Substitutions in a nanobody against a GXWXG protein

The target is a GXWXG protein from Candidatus Kentron sp. FW, possibly a single domain of it.

Target sequence: MSEKSVANFIEKCLSGDARQEDIDDFVEQWHEGDGGLPLNEYLGMTETEYSLWVTNPETLSIVIDNHRMVRSTIPRPPVSAIEGKGLRVAV

Starting nanobody (numbered sequentially, like the target): QVQLQESGGGLVQAGGSLRLSCAASGTTFIIYFRGWYRQAPGKERELVAGITRTGKTKYADSVKGRFTISRDNAKNTVYLQMNSLKPEDTAVYYCAVEMFVLRGGYGLQSYWGQGTQVTVSS

Here is the predicted structure of the unmutated complex.
Amino acid sequence: MSEKSVANFIEKCLSGDARQEDIDDFVEQWHEGDGGLPLNEYLGMTETEYSLWVTNPETLSIVIDNHRMVRSTIPRPPVSAIEGKGLRVAV
Amino acid sequence: QVQLQESGGGLVQAGGSLRLSCAASGTTFIIYFRGWYRQAPGKERELVAGITRTGKTKYADSVKGRFTISRDNAKNTVYLQMNSLKPEDTAVYYCAVEMFVLRGGYGLQSYWGQGTQVTVSS
């Protein structure tokens, strides 16, 4: 198995290798693992995104879509110290 | 806080039926798993039946074909229909849930009901 190639749930959704319905499979993998990460990090979510999802499950599609939008539409300045604007819930 | 309210236990003769209910309240978090456990005097607590949020079910071998777990998501309630009851089904039955949490490292936490007695007489 590849130590560097384990994509988290969000990354797999962006690549098309997972659907949002698969999130419980990732939770189960986290639950059965030896656990080095909080669940939100294991899933690839910020704390805010995780909080939205667990309190309002229908937001999962919004969380995924916002990752797609940020990835494809907002280049950052060349300086690496940039401020993420975070999840835009307005969708 | 999360509260689990069990009902439906009681005394029944062998061959009879009971339906247990467990309503969850005090949370808006996703419940990942709901289960019924039982503990007879002097024995360890055991899983009787469980259901995931996607509807997958699991049963102890000793109850397969006699017990059925189901849920009503609108009422946030899980049920255990117990048919063909036997004296060895006598136990305290506990409702339990695993729920996503926001504190203490984000993950799952278990919550338990107070238990309801089921007594099956011969």

All structures and effects on binding described here are computed predictions, not measurements.

1. The first mutant changes the nanobody's Tyr32 to Phe in CDR1 and Leu108 to Asp in CDR3. It is a poorer predicted binder than the starting design, which remains the incumbent, the best design so far. Neither is placed reliably on the target, so contacts cannot explain the difference.

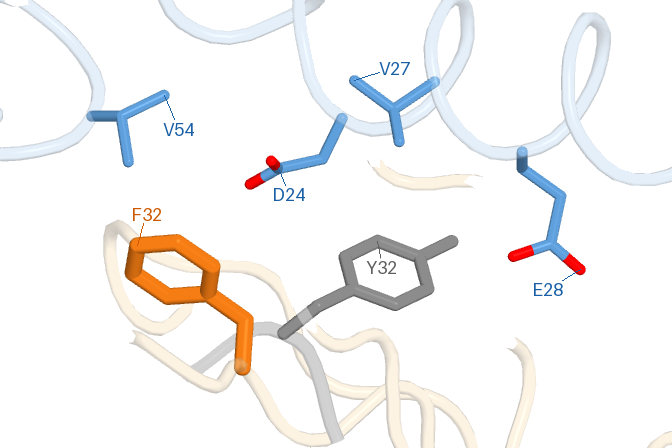
Tyr32 to Phe with the target's Asp24, Val27, Glu28 and Val54, showing the old side chain in gray, the new in orange and target residues in blue. These views use one predicted model apiece and draw its polar contacts as dashes; a bond that most other predictions lack is treated as absent in the text.

2. Arg53 to Tyr, in CDR2, leaves predicted binding about the same and is not kept. An aromatic ring replaces a positive charge, but the binding mode is uncertain with either.

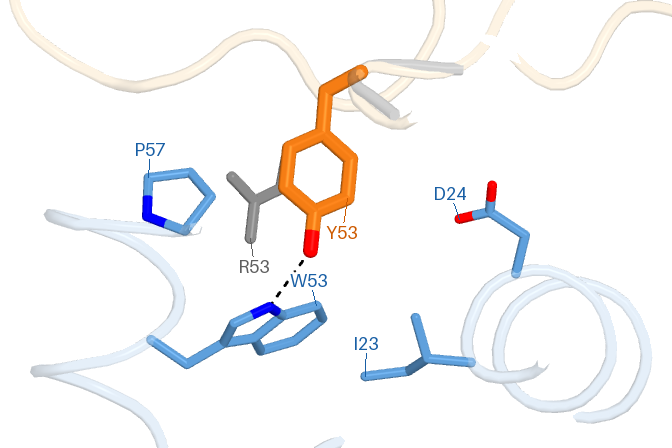
Arg53 to Tyr, the old binder overlaid on the new pose, with the target's Ile23, Asp24, Trp53 and Pro57.

3. Gly107 to Asn, in CDR3, is predicted to weaken binding. Asparagine restricts the backbone more than glycine does, though without a dependable pose the cause stays open. Gly107 remains.

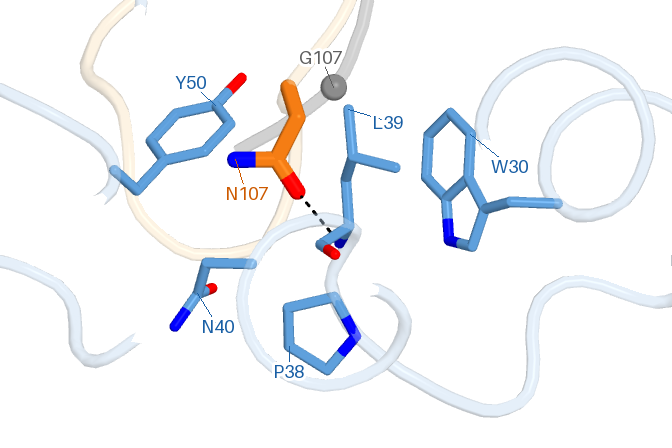
Gly107 to Asn with the target's Trp30, Pro38, Leu39, Asn40 and Tyr50.

4. With Val101 to Trp and Leu108 to Trp, both in CDR3, the modelled interface deteriorates. The two large rings bring no well-defined pose, and neither can be blamed individually. Both are dropped.

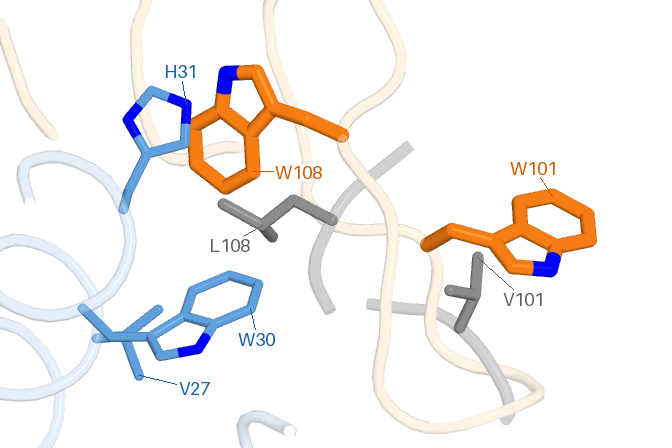
Val101 to Trp and Leu108 to Trp with the target's Val27, Trp30 and His31.

5. Gly107 to Leu is inferior by the score and is discarded. Again there are no reliable contacts to read. Since a polar and a hydrophobic replacement both lose, this loop may need glycine's small size or flexibility.

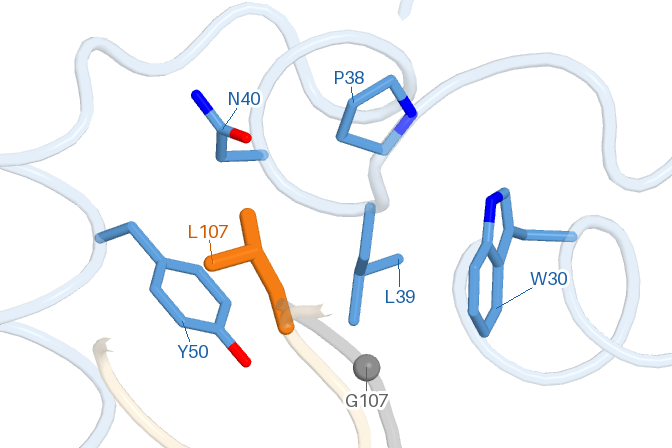
Gly107 to Leu with the target's Trp30, Pro38, Leu39, Asn40 and Tyr50.

6. Thr52 to Leu, in CDR2, is predicted to strengthen binding, and this mutant becomes the incumbent. The nanobody now takes a well-defined pose, with Leu52 resting against Asp24 in a target helix. The longer, nonpolar side chain probably supplies packing that helps seat the loop.

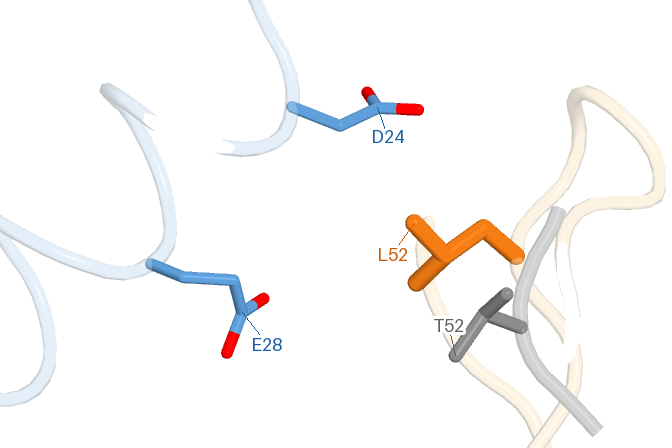
Thr52 to Leu with the target's Asp24 and Glu28.

7. Tyr32 to Val together with Lys58 to His, in CDR2, gives a far poorer predicted binder, and the incumbent stands. Tyr32 lay against the target's Val27, while Lys58 had no consistent partner; the mutant has no reliable pose. Losing the ring is a plausible cause, but the two substitutions are not separated.

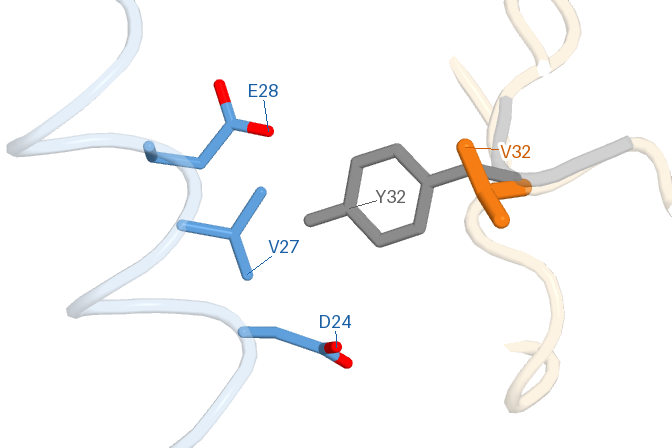
Tyr32 to Val, overlaid on the earlier pose, with the target's Asp24, Val27 and Glu28.

8. For Phe100 to Val, in CDR3, the modelled interface deteriorates sharply, so Phe100 stays. Its ring sat against Trp53 and Val54 of the target, and with valine the pose becomes uncertain. A short, branched side chain probably cannot cover this hydrophobic patch.

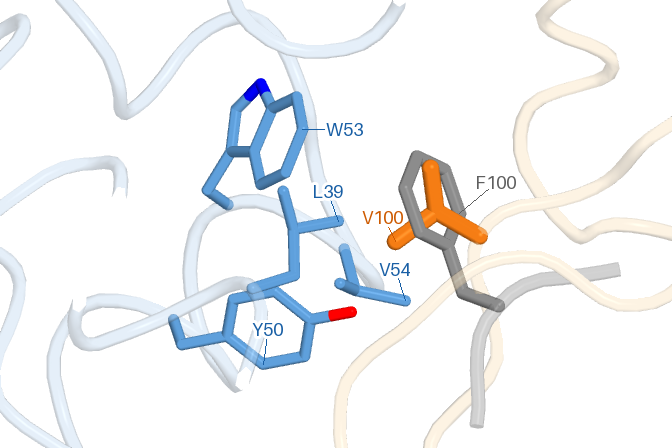
Phe100 to Val with the target's Leu39, Tyr50, Trp53 and Val54.

9. Ile30 to Pro, in CDR1, is superior by the score and is carried forward. Both residues lie against the target's Val54, so no new partner explains the gain. Proline may stiffen the loop in a suitable shape while preserving the nonpolar contact.

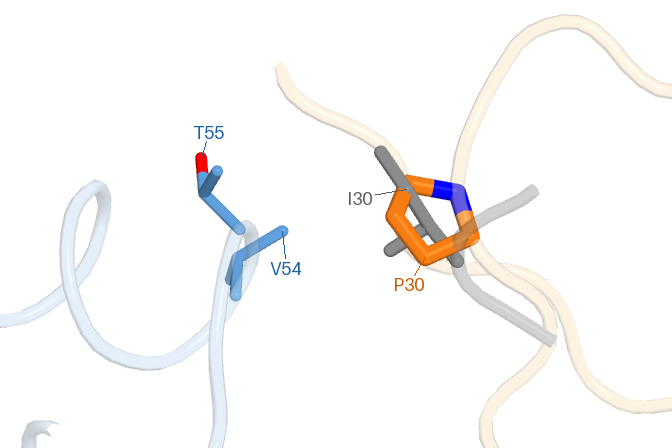
Ile30 to Pro with the target's Val54 and Thr55.

10. Combining Leu52 to Glu with Glu98 to Asn, in CDR3, makes little difference to predicted binding, and neither is kept. The pose, however, changes. Leu52 met the target's Asp24, whereas Glu52 hydrogen-bonds to Ser51 and lies against it and Val54. Glu98 hydrogen-bonded to the target's His31, whereas Asn98 bonds to the backbone of Val54 and Thr55 and touches Pro57. One set of contacts seems simply to replace another.

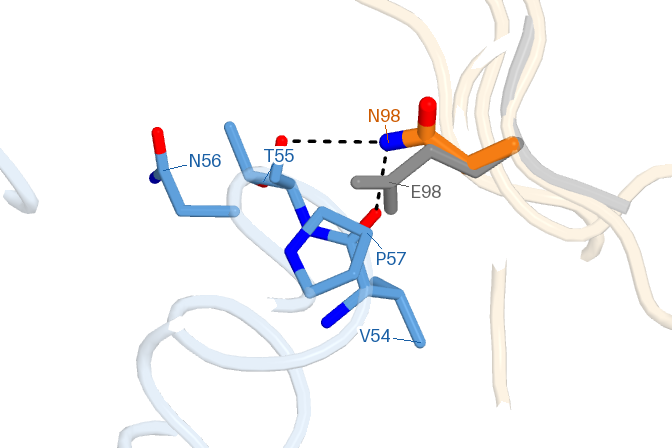
Glu98 to Asn, the old binder overlaid on the new pose, with the target's Val54, Thr55, Asn56 and Pro57.

11. With Tyr32 to Trp and Glu98 to Leu, the modelled interface improves, and both pass into the incumbent. Tyr32 hydrogen-bonded to the target's Asp24 and touched Val27. Trp32 keeps that bond and spreads its larger ring across Asp24, Val27 and Glu28. Leu98 gives up the hydrogen bond to the target's His31 but still packs against it. Broader packing and one less negative charge near an acidic helix could both help, so the credit belongs to the pair.

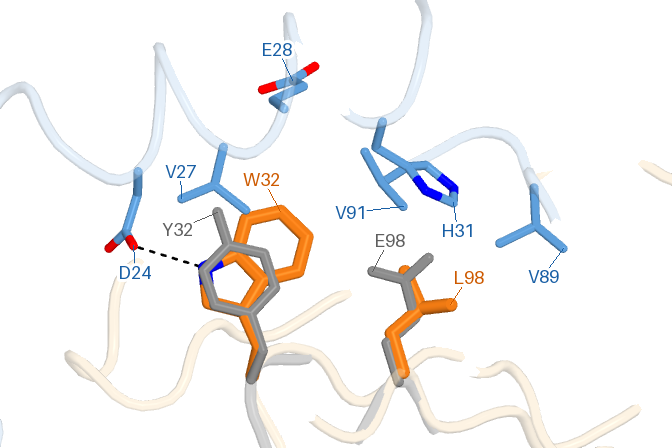
Tyr32 to Trp and Glu98 to Leu, the old binder overlaid on the new pose, with the target's Asp24, Val27, Glu28, His31, Val89 and Val91.

12. Lys56 to Arg, in CDR2, ties with the incumbent by the score and is not adopted. Lysine only grazed the target's Asp25, and arginine forms a salt bridge with it. The new pairing may add little because charged groups must give up favorable interactions with water to make it.

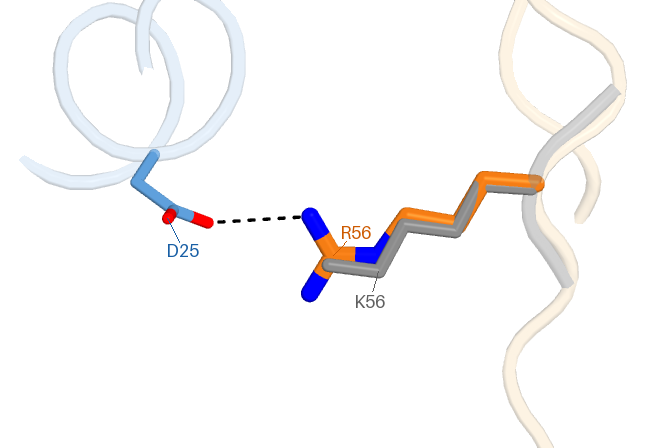
Lys56 to Arg with the target's Asp25.

13. Leu98 to Val is predicted to weaken binding, so leucine stays. The shorter valine hardly reaches the target's His31. Elsewhere, the nanobody's Phe100 and Leu108 gain contact with the target's Leu39 and Val27 respectively, and the Gly107 backbone hydrogen-bonds to the target's Tyr50, but these additions apparently do not compensate.

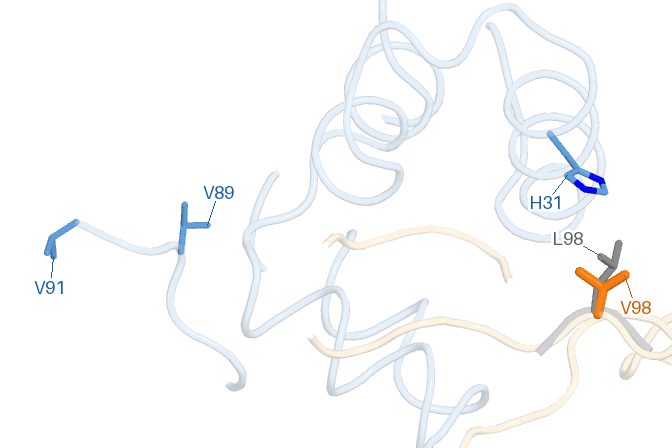
Leu98 to Val with the target's His31, Val89 and Val91.

14. Leu98 to Ile yields a poorer predicted binder and is set aside. Isoleucine also just brushes the target's His31, although Phe100 picks up the target's Leu39 and Leu108 picks up Val27 and His31. Leucine and isoleucine are the same size, so shape seems to matter: branching next to the backbone, as in valine and isoleucine, appears to fit less well.

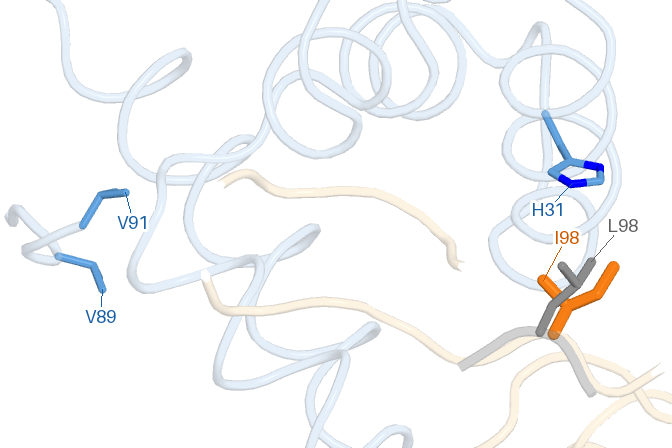
Leu98 to Ile with the target's His31, Val89 and Val91.

15. Leu52 to Val with Leu102 to Ile, in CDR3, leaves the modelled interface about as good as before, and the incumbent holds. Val52 still meets the target's Asp24, and the nanobody's Thr54 gains a hydrogen bond to that residue. Ile102 loses the steady contact that leucine made with the target's Tyr50. The gain and loss may offset each other.

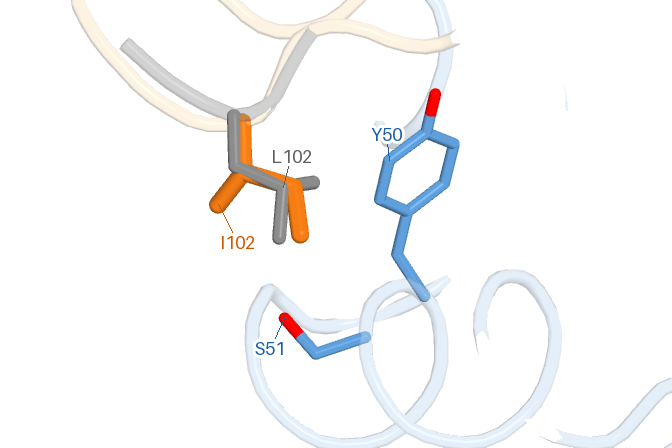
Leu102 to Ile with the target's Tyr50 and Ser51.

16. Phe100 to Gly plus Tyr106 to Trp, both in CDR3, is far inferior by the score and is rejected. No dependable pose remains. Phe100 covered the target's Trp53 and Val54. Tyr106 made a backbone-to-backbone hydrogen bond with the target's Leu39, hydrogen-bonded to Glu47, and lay against Asn40, Glu47 and Tyr50. Given mutant 8, removing the phenyl ring could suffice, leaving the effect of Trp106 unknown.

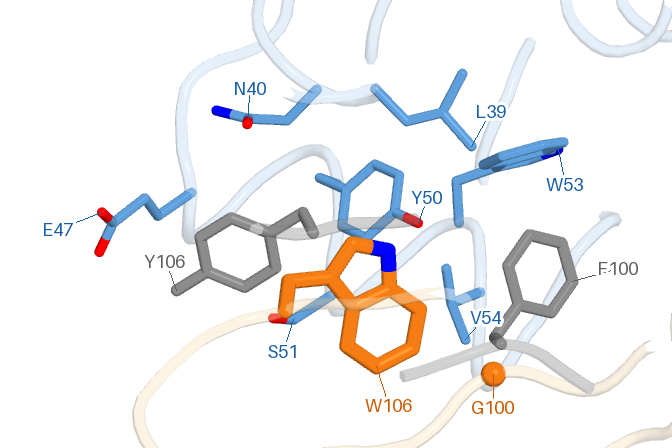
Phe100 to Gly and Tyr106 to Trp, overlaid on the earlier pose, with the target's Leu39, Asn40, Glu47, Tyr50, Ser51, Trp53 and Val54.

17. Leu52 to Glu, this time alone, is predicted to weaken binding greatly and is not kept. The pose loses its definition. A carboxylate where leucine met the target's Asp24 would probably be repelled. Mutant 10 tolerated Glu52, but with other residues at positions 32 and 98 and in a different pose, where it faced the target's Ser51.

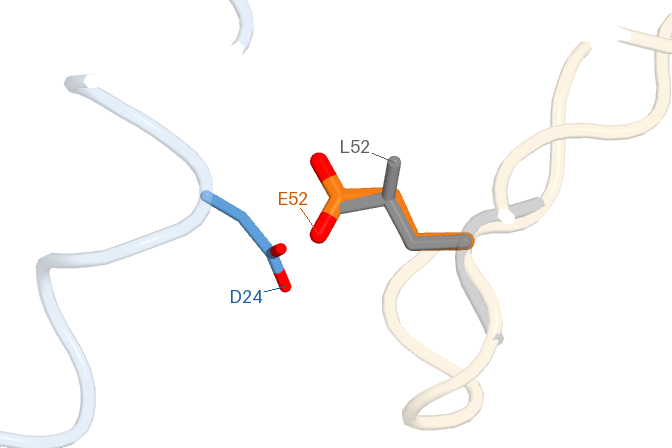
Leu52 to Glu, overlaid on the earlier pose, with the target's Asp24.

18. Phe100 to Ile makes a much poorer predicted binder, and phenylalanine is retained. Ile100 touches the target's Tyr50 and Trp53 rather than Trp53 and Val54. The nanobody's Arg53 trades its hydrogen bond to the target's Trp53 backbone for a salt bridge with Asp24, which the nanobody's Thr54 also contacts. Meanwhile Trp32 loses its hydrogen bond to Asp24, and Leu52 its packing there. Hydrophobicity alone seems insufficient; the flat ring may hold the surrounding interface in register.

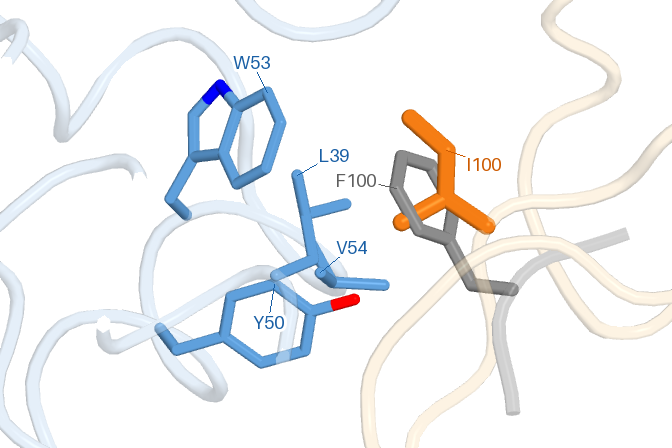
Phe100 to Ile with the target's Leu39, Tyr50, Trp53 and Val54.

The best design overall is mutant 11, which carries Ile30 to Pro, Tyr32 to Trp, Thr52 to Leu and Glu98 to Leu. It is a far better predicted binder than the start, and its interface is modelled with confidence.

Final sequence: QVQLQESGGGLVQAGGSLRLSCAASGTTFPIWFRGWYRQAPGKERELVAGILRTGKTKYADSVKGRFTISRDNAKNTVYLQMNSLKPEDTAVYYCAVLMFVLRGGYGLQSYWGQGTQVTVSS

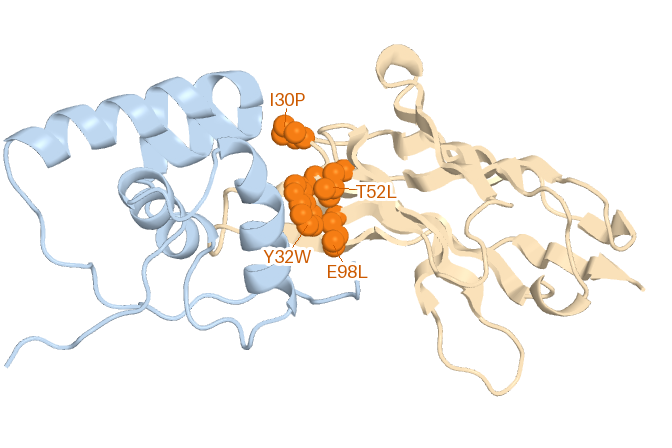
The final complex, with the target in pale blue, the nanobody in pale orange and side chains that differ from the start as orange spheres.

The predictions favor a binder that covers two mostly helical patches of this target. On the stretch from Asp24 to His31, they favor a nonpolar residue at nanobody position 52 against Asp24, and leucine at 98 against His31. Tryptophan at 32, which arrived together with Leu98, offers both a broad ring and a hydrogen bond to Asp24. The nanobody's Leu108 against the target's Trp30, and its Lys58 in a salt bridge with the target's Glu28, complete this side.

On the other patch, the predictions favor phenylalanine at 100 against the target's Trp53 and Val54, and proline at 30 beside Val54. The nanobody's Arg53 bonds to the backbone of those two target residues, its Leu102 meets Tyr50, and its Tyr106 joins Leu39 and Glu47 through hydrogen bonds, although the individual worth of these three is not established.

The predictions disfavor smaller, nonaromatic residues at 100, valine or isoleucine at 98, and a negative charge at 52 facing the target's Asp24. Replacing Gly107 is also unfavorable, at least in the starting design. An extra salt bridge or a longer set of contacts does not by itself improve predicted binding.